Researcher: The target is ribonuclease P protein component 4 from a Candidatus Bathyarchaeota archaeon, part of the enzyme that matures transfer RNA. What is the site like?

Modeller: It spans strands rich in arginine and lysine, a neighbouring loop with exposed hydrophobic residues, and part of a helix. Every structure and every effect on binding discussed here is computed rather than measured.

Researcher: The target sequence is: MGGKLFKEIATEIIRDLLNRAEKIIKEDKDLSLAKRYAKLALDISTKCRIKLSYVSPHIICKKCETIMIPGKTCTIRIRSKRFKHLVITCLVCGRKIRKPVIY

The starting antibody Fv is: VH: QVQLVQSGAEVKKPGASVKVSCKASGYTFTLLLMHWVRQAPGQGLEWIGKIMPLKGDTHFNQKFEDRATLTVDRSTSTVYMELSSLRSEDTAVYYCAKLLPELRLYWGQGTTVTVSS VL: DIQMTQSPSSLSASVGDRVTITCRTSGNEDDDLAWYQQKPGKAPKLLIYNTDSLEDAVPSRFSGSGSGTDYTLTISSLQPEDFATYYCQHLSEEPLTFGGGTKVEIK

Co-folded model of the target and the binder:
């Protein structure tokens, strides 16, 4: 009971931080501040054992901790060679993230 | 509106070091990934390495790991490439290239480095 | 490392000719291939990115195609300003590698 309420509060904080980070990047503002918000959201998710994919559509580059915003901090492409998947390329550090496309 | 301006031509003797600067403009562009590439006279293009200006993290082509250094001065939005223990085969035009959306590179004007006895 | 084999290494052509340059890669699973034009004393100029996307202000006579290991740059009707050296380049992984170049000369 108490653990569920604590996770709900943590989830709302994570969403707010990621939405703030997204806004900063979309408005071409301080990328360093956006990274701090994304890192804090990651830290909270880890400590509270919340899987970010369940609470937010945002993707955070694990190498550089930058929130991935298409056209700003990342590029997304669909590839279908062996099987259909997304390739997300971080424009801040160059890391590629490959995710299968789920039917 | 995005500009990459490199420092001027350098003439060096074998065994010396050279430090080439690349100043970037545009807030988002100054923080995004930067590559360094060189081209010897009459030759193709060769990747030296990259720097993540926000954190200063670097990764180099194995060929250059022992001699190349990349650093950033965030207050001036300038990246520096240093190559030590120069040889005549290091004579080349050195380019900085900024990673842009859609996986494109925007190239600086180039810096000629000549290594001669 | 991804190896890039570009052919031909040089060619002679006349204004108005259709020119085809090929780039074969040892692996480029992301199709992140670019084509550059370079004239003497100048930095490389981007023509095509993402295999087949035309860069702004580049004439429509330039086109790119391919996937997997085989990529092509085509100039549909060669113009006097197109005599240059052309390079392919991938952004699929590090180290970044470039093709050896194709020098297009006037016949």
């Amino acid at each position: 009971m108490g653990g569920k309420l604590f996770k709900e509060i943590a989830t709302e904080i994570i969403r707010d931080l990621l939405n703030r980070a997204e806004k900063i990047i979309k408005e071409d503002k301080d990328l360093s501040l956006a990274k701090r918000y994304a890192k804090l959201a990651l830290d909270i998710s880890t400590k509270c054992r919340i899987k970010l994919s369940y609470v937010s559509p945002h993707i955070i580059c694990k190498k550089c901790e930058t929130i991935m915003i298409p056209g700003k901090t990342c590029t997304i492409r669909i590839r279908s060679k062996r099987f259909k998947h997304l390739v997300i390329t971080c424009l801040v550090c160059g890391r590629k993230i490959r995710k299968p496309v789920i039917y | 509106q995005v500009q990459l301006v490199q420092s001027g031509a350098e003439v060096k003797k074998p065994g010396a070091s050279v430090k080439v600067s690349c100043k970037a403009s545009g807030y988002t562009f100054t923080l995004l990934l930067m590559h360094w590439v060189r081209q010897a006279p009459g030759q193709g293009l060769e990747w030296i390495g990259k720097i993540m200006p926000l954190k200063g993290d670097t990764h180099f082509n194995q060929k250059f790991e022992d001699r190349a250094t990349l650093t950033v001065d965030r207050s001036t939005s300038t990246v520096y490439m240093e190559l030590s223990s120069l040889r005549s085969e290091d004579t080349a035009v050195y380019y900085c290239a900024k990673l842009l959306p859609e996986l494109r590179l925007y190239w600086g004007q180039g810096t000629t480095v000549t290594v001669s006895s | 490392d991804i190896q890039m084999t570009q052919s031909p290494s040089s060619l002679s052509a006349s204004v108005g000719d259709r020119v085809t340059i090929t780039c074969r890669t040892s692996g480029n699973e992301d199709d992140d291939l670019a084509w550059y034009q370079q004239k003497p004393g100048k930095a490389p100029k981007l023509l095509i990115y993402n295999t087949d996307s035309l860069e702004d202000a580049v004439p429509s006579r330039f086109s790119g195609s391919g996937s997997g290991t085989d990529y092509t740059l085509t100039i549909s009707s060669l113009q006097p300003e197109d005599f240059a050296t052309y390079y392919c380049q991938h952004l699929s992984e590090e180290p970044l590698t470039f093709g050896g170049g194709t020098k297009v000369e006037i016949k």

Numbering runs sequentially along each chain. How does the antibody sit?

Modeller: The heavy-chain loops gather around target Leu91, Val92 and Cys93, while light-chain aspartates face target Arg77, Arg79, Lys81, Lys96 and Arg98.

Researcher: What does light-chain N50Q, in CDR-L2, do?

Modeller: Predicted affinity is essentially unchanged. Asn50 hydrogen-bonds to target Arg77 and Arg79, whereas the longer glutamine only rests against Arg77. Heavy-chain Glu102 and Leu103 also lose contacts with that arginine, but light-chain Asp30 and Asp31 gain backbone hydrogen bonds to it, which may compensate. The starting design remains the template, the best design so far.

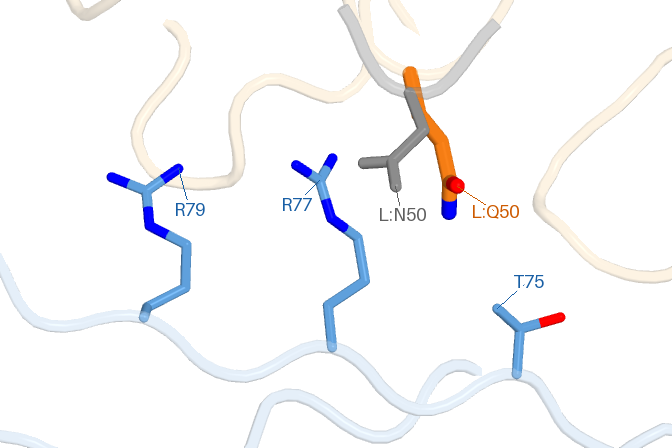
Light-chain N50Q near target Thr75, Arg77 and Arg79, with the old side chain gray, the new one orange and target residues blue. In every panel, a dashed line is a polar contact in that particular model; a bond that most other predictions lack is treated as absent in the text.

Researcher: And heavy-chain L100Q, in CDR-H3?

Modeller: Predicted affinity increases, and this mutant becomes the template. Leucine and glutamine both merely graze target Leu91, so the benefit is probably indirect. Heavy-chain Glu102 gains a salt bridge to target Arg77, perhaps because the loop settles differently, although heavy-chain Tyr27 loses its contacts with target Lys29 and Asp30.

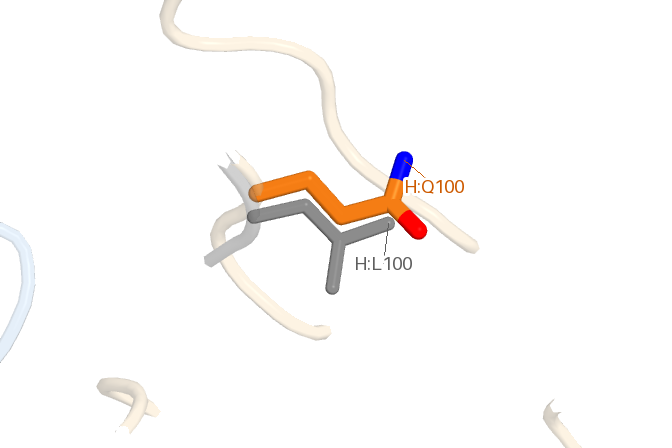
Heavy-chain L100Q, with no target residue near enough to draw.

Researcher: What about light-chain E93D, in CDR-L3?

Modeller: It makes no real difference to predicted affinity. Neither acid keeps a steady contact with the target, and shortening the side chain preserves its charge. Glu93 stays.

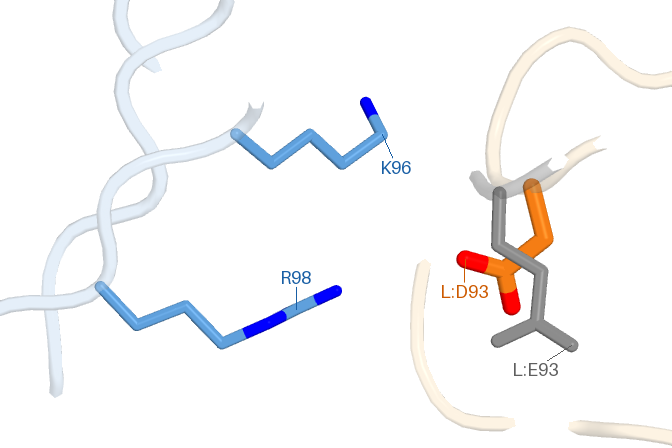
Light-chain E93D with target Lys96 and Arg98.

Researcher: How does heavy-chain L99V, in CDR-H3, fare?

Modeller: Predicted affinity holds level. Valine lies against target Leu91 just as leucine does, so a smaller hydrophobic side chain seems sufficient. Heavy-chain Lys50 comes close to the similarly charged target Lys63, with no evident net cost. The template keeps Leu99.

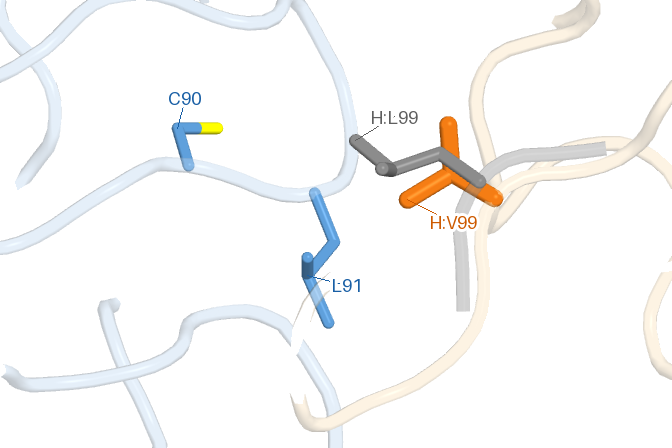
Heavy-chain L99V beside target Cys90 and Leu91.

Researcher: What happens with light-chain N50Q now that the template carries heavy-chain Gln100?

Modeller: Predicted affinity decreases sharply. Glutamine again touches target Arg77 without asparagine's hydrogen bond. Heavy-chain Glu102 loses its backbone hydrogen bond to Arg77, and heavy-chain Met52 and Pro101 lose contact with target Cys64 and Gly71, respectively. Light-chain Asp31 gains a salt bridge to target Arg79, but the replacement bonds to Arg77 seen earlier do not appear. That may be why the same substitution is tolerated in one background and costly in another.

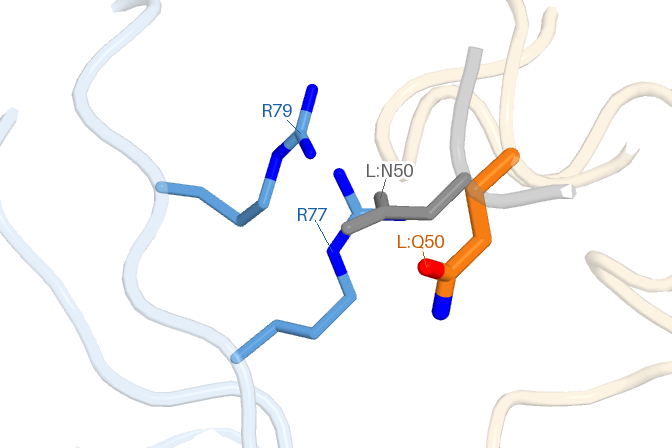
Light-chain N50Q with target Arg77 and Arg79.

Researcher: What is the effect of heavy-chain L32D, in CDR-H1?

Modeller: There is a large decrease in predicted affinity. Leu32 sits against target Leu91, and the mutant has no reliable binding pose, so its contacts cannot be read. Aspartate would put a charge against a hydrophobic side chain, a plausible cause.

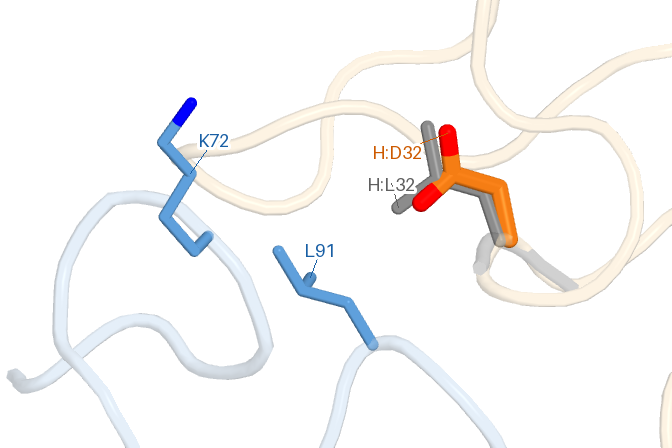
Heavy-chain L32D overlaid on the earlier design's pose, with target Lys72 and Leu91.

Researcher: And serine in CDR-L2, with light-chain N50S?

Modeller: Predicted affinity decreases. Serine keeps a hydrogen bond to target Arg77 but lacks asparagine's packing against it, and heavy-chain Lys50 approaches target Lys63. In this template glutamine offers only the packing and serine only the bond, which suggests asparagine has the right length for both.

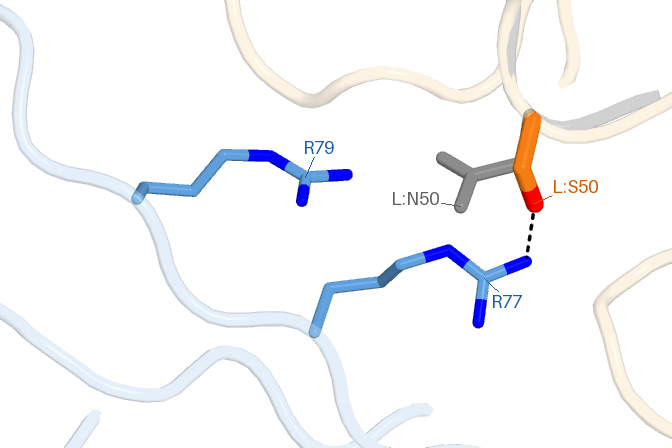
Light-chain N50S beside target Arg77 and Arg79.

Researcher: What does heavy-chain L33Y, in CDR-H1, give?

Modeller: A steep decrease in predicted affinity. Leu33 makes a backbone-to-backbone hydrogen bond with target Leu91 and nestles against Val92 and Cys93. With tyrosine, no trustworthy pose emerges. The ring may be too bulky to let the two backbones meet.

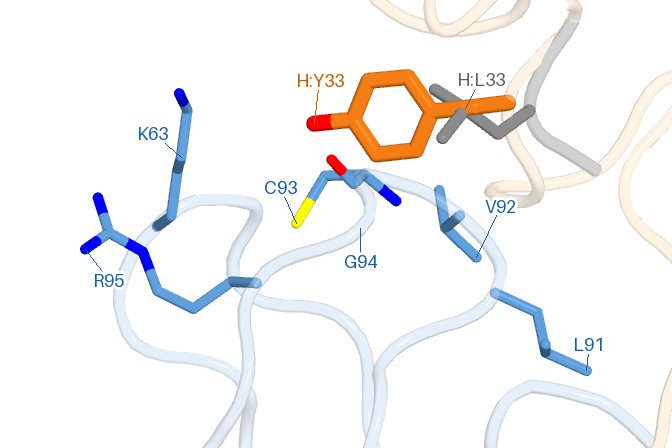
Heavy-chain L33Y overlaid on the earlier design's pose, with target Lys63, Leu91, Val92, Cys93, Gly94 and Arg95.

Researcher: How about light-chain D30S, in CDR-L1?

Modeller: This mutant's predicted affinity decreases. In the template, Asp30 only brushes target Arg79 and Arg98, and serine retains just the faint contact with Arg79. So small a change in contacts explains little, but charges attract at a distance, and removing an acid near this basic surface probably weakens that attraction.

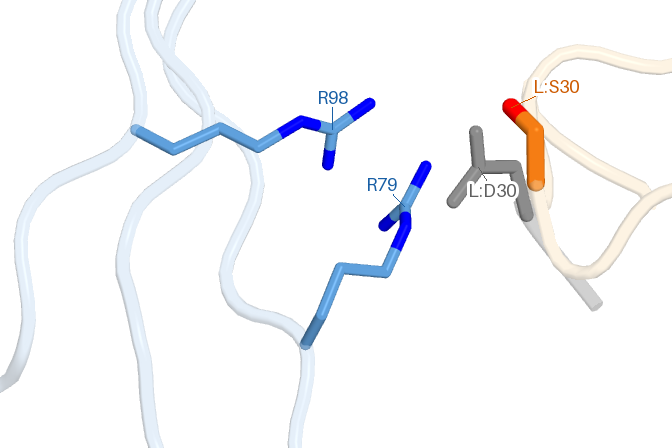
Light-chain D30S with target Arg79 and Arg98.

Researcher: What comes of heavy-chain L33N?

Modeller: Predicted affinity decreases greatly, and the complex cannot be placed with confidence. Asparagine is close to leucine in size and could in principle make the same backbone bond to target Leu91, but it is polar. Together with the tyrosine result, this suggests that target Val92 and Cys93 need a partner that is both hydrophobic and suitably shaped.

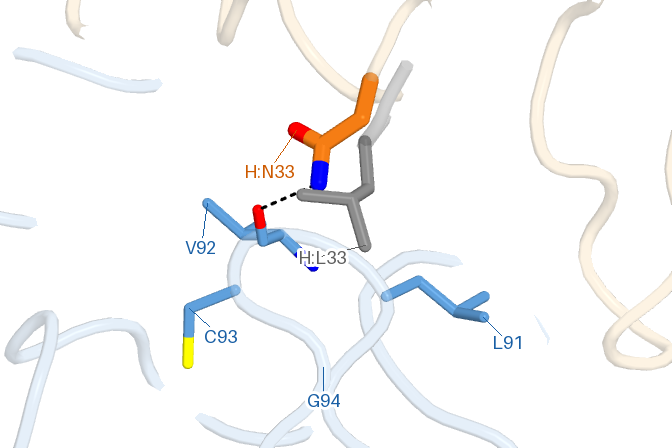
Heavy-chain L33N with target Leu91, Val92, Cys93 and Gly94.

Researcher: And heavy-chain L103A, in CDR-H3?

Modeller: The decrease in predicted affinity is large. Leu103 covers target Thr75 and Thr89 on the strands, and the alanine mutant finds no dependable pose. A lone methyl group probably cannot fill that space, and may leave neighbouring heavy-chain Glu102 less well supported.

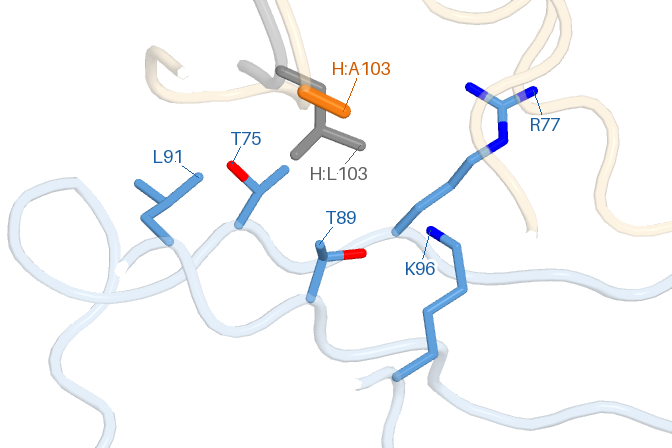
Heavy-chain L103A with target Thr75, Arg77, Thr89, Leu91 and Lys96.

Researcher: What does the framework substitution light-chain Y49W do?

Modeller: It decreases predicted affinity. Tyr49 has no lasting target contact, and tryptophan only just reaches target Arg77. Heavy-chain Leu103 gains contact with that arginine, but heavy-chain Glu102 loses its salt bridge to it. Heavy-chain Met52 and Pro101 also lose packing, and heavy-chain Lys50 nears target Lys63. The larger ring seems to disturb its surroundings while contributing little itself.

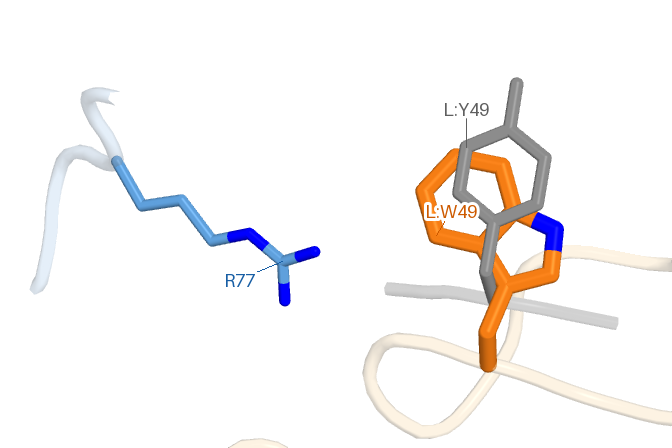
Light-chain Y49W near target Arg77.

Researcher: How does heavy-chain M52E, in CDR-H2, turn out?

Modeller: Predicted affinity increases, so Glu52 joins Gln100 in the template. Methionine lies against target Cys64 and Val92, while glutamate lies against Cys93. A close approach between two positive charges, heavy-chain Lys55 and target Lys35, disappears. Glutamate forms no salt bridge, so the gain may reflect that relief and a better overall charge match with a basic target.

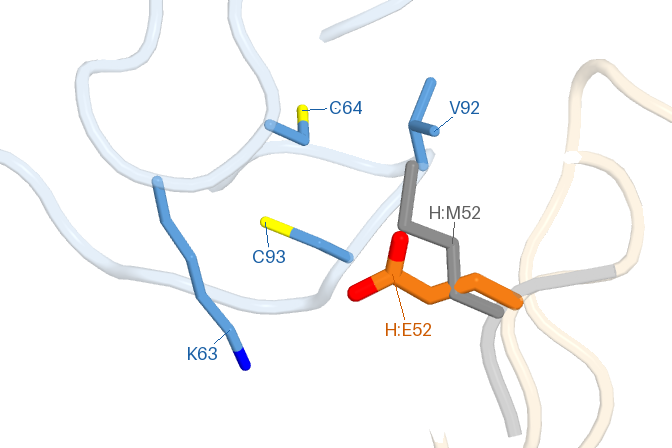
Heavy-chain M52E with target Lys63, Cys64, Val92 and Cys93.

Researcher: What about proline in CDR-H1, with heavy-chain L33P?

Modeller: Predicted affinity decreases drastically, and no convincing pose is found. Proline has no backbone amide hydrogen and restricts the chain's shape, either of which could upset the pairing with target Leu91. Like tyrosine and asparagine, it probably also fails to reproduce leucine's fit against target Val92 and Cys93.

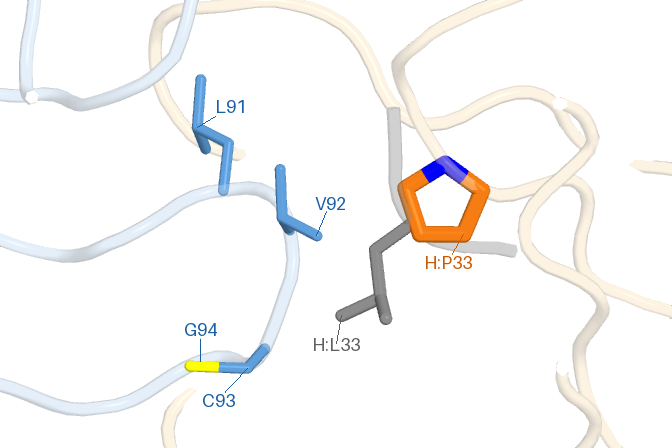
Heavy-chain L33P with target Leu91, Val92, Cys93 and Gly94.

Researcher: And heavy-chain L31D, in the same loop?

Modeller: Predicted affinity increases, and Asp31 is carried into the template. The local contacts do not explain this: the leucine touches target Leu31 and Thr73, while the aspartate gives up both and sits near the like charge of target Asp30. Elsewhere, heavy-chain Tyr27 gains contact with target Asp28, and heavy-chain Lys55 hydrogen-bonds to the backbone of target Lys63. Those gains, or the added negative charge, may outweigh the local cost.

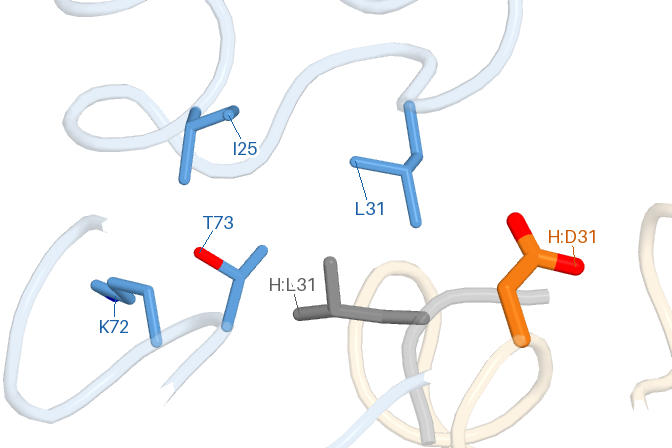
Heavy-chain L31D with target Ile25, Leu31, Lys72 and Thr73.

Researcher: Does light-chain E93D have an effect on this template?

Modeller: Predicted affinity again stays about the same. Neither residue engages the target steadily, and although light-chain Glu29 loses its contact with target Lys81, that appears to matter little. The template keeps Glu93.

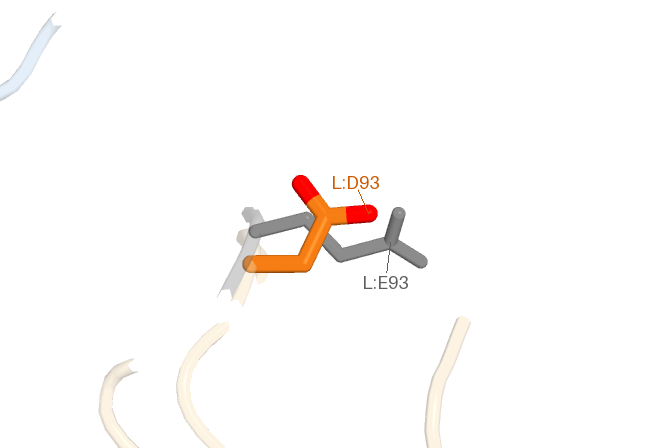
Light-chain E93D, with no target residue within drawing range.

Researcher: What does light-chain E29D, in CDR-L1, change?

Modeller: Little in predicted affinity. Glutamate rests against target Lys81, while the shorter aspartate hardly reaches it. The charge is preserved, and the close contact seems dispensable. Glu29 is retained.

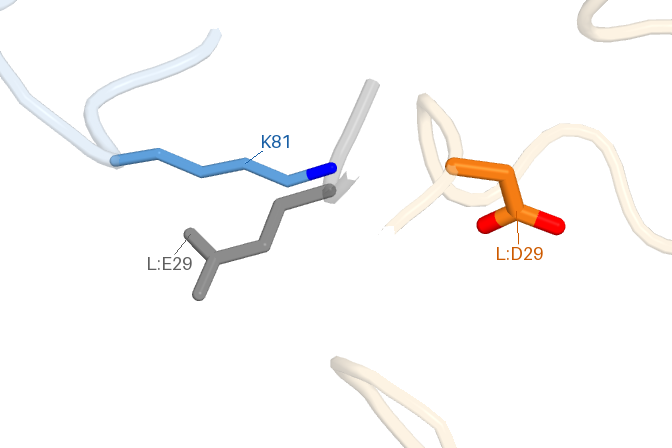
Light-chain E29D beside target Lys81.

Researcher: And light-chain L33I, also in CDR-L1?

Modeller: Predicted affinity is effectively unaltered, and the template stays as it is. Neither isomer has a steady target contact, and both are hydrophobic. Light-chain Glu29 slips off target Lys81, once more without apparent cost.

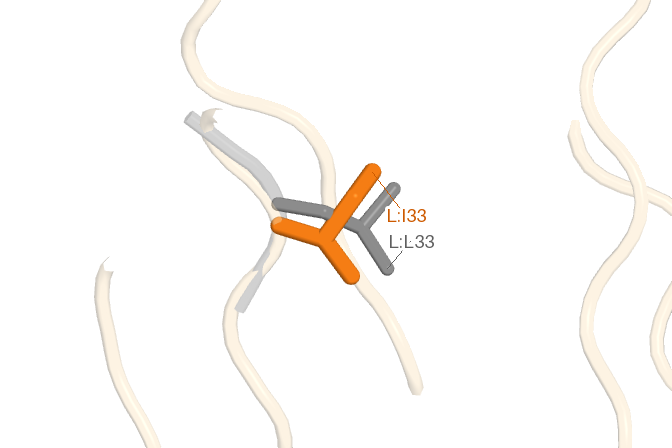
Light-chain L33I, with no target residue close enough to show.

Researcher: Which design is best overall?

Modeller: The one carrying heavy-chain L31D/M52E/L100Q, with the light chain unchanged. Its predicted affinity shows a large increase over the start, though confidence in the modelled interface is only moderate.

Its sequence is: VH: QVQLVQSGAEVKKPGASVKVSCKASGYTFTDLLMHWVRQAPGQGLEWIGKIEPLKGDTHFNQKFEDRATLTVDRSTSTVYMELSSLRSEDTAVYYCAKLQPELRLYWGQGTTVTVSS VL: DIQMTQSPSSLSASVGDRVTITCRTSGNEDDDLAWYQQKPGKAPKLLIYNTDSLEDAVPSRFSGSGSGTDYTLTISSLQPEDFATYYCQHLSEEPLTFGGGTKVEIK

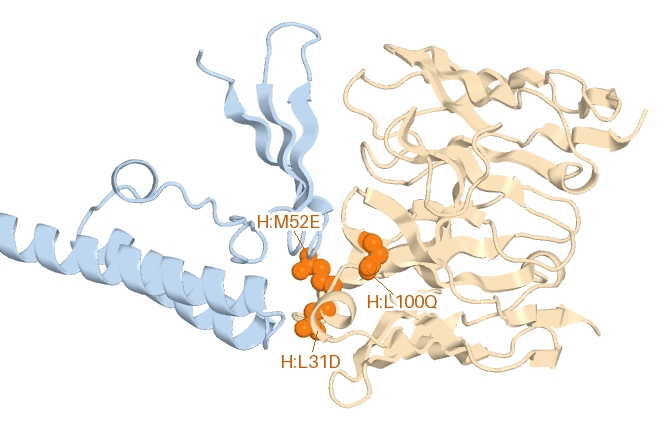
The whole final complex, with the target pale blue, the binder pale orange and the side chains that differ from the start as orange spheres.

Researcher: So what does this target want from a binder?

Modeller: The predictions favor a hydrophobic core with acidic and polar residues around it. Heavy-chain Leu32 and Leu33 hold the target's Leu91 to Cys93 segment, with Leu33 also pairing through its backbone, and heavy-chain Leu103 covers target Thr75 and Thr89. Heavy-chain position 99 accepts leucine or valine.

For the target's arginines, they favor heavy-chain Glu102 and light-chain Asn50 at Arg77, light-chain Asp32 bridging Arg77 and Arg79, and light-chain Asp30 at Arg98. The roles of Glu102 and Asp32 rest on contacts alone, since neither is substituted. Heavy-chain positions 31, 52 and 100 do better with aspartate, glutamate and glutamine, respectively, than with their original hydrophobic residues, probably for indirect reasons.

The predictions argue against a charge at heavy-chain position 32, against a bulky, polar or proline replacement for heavy-chain Leu33, and against trimming heavy-chain Leu103. On the light chain, they disfavor enlarging Tyr49, changing the length of Asn50 and removing the charge of Asp30.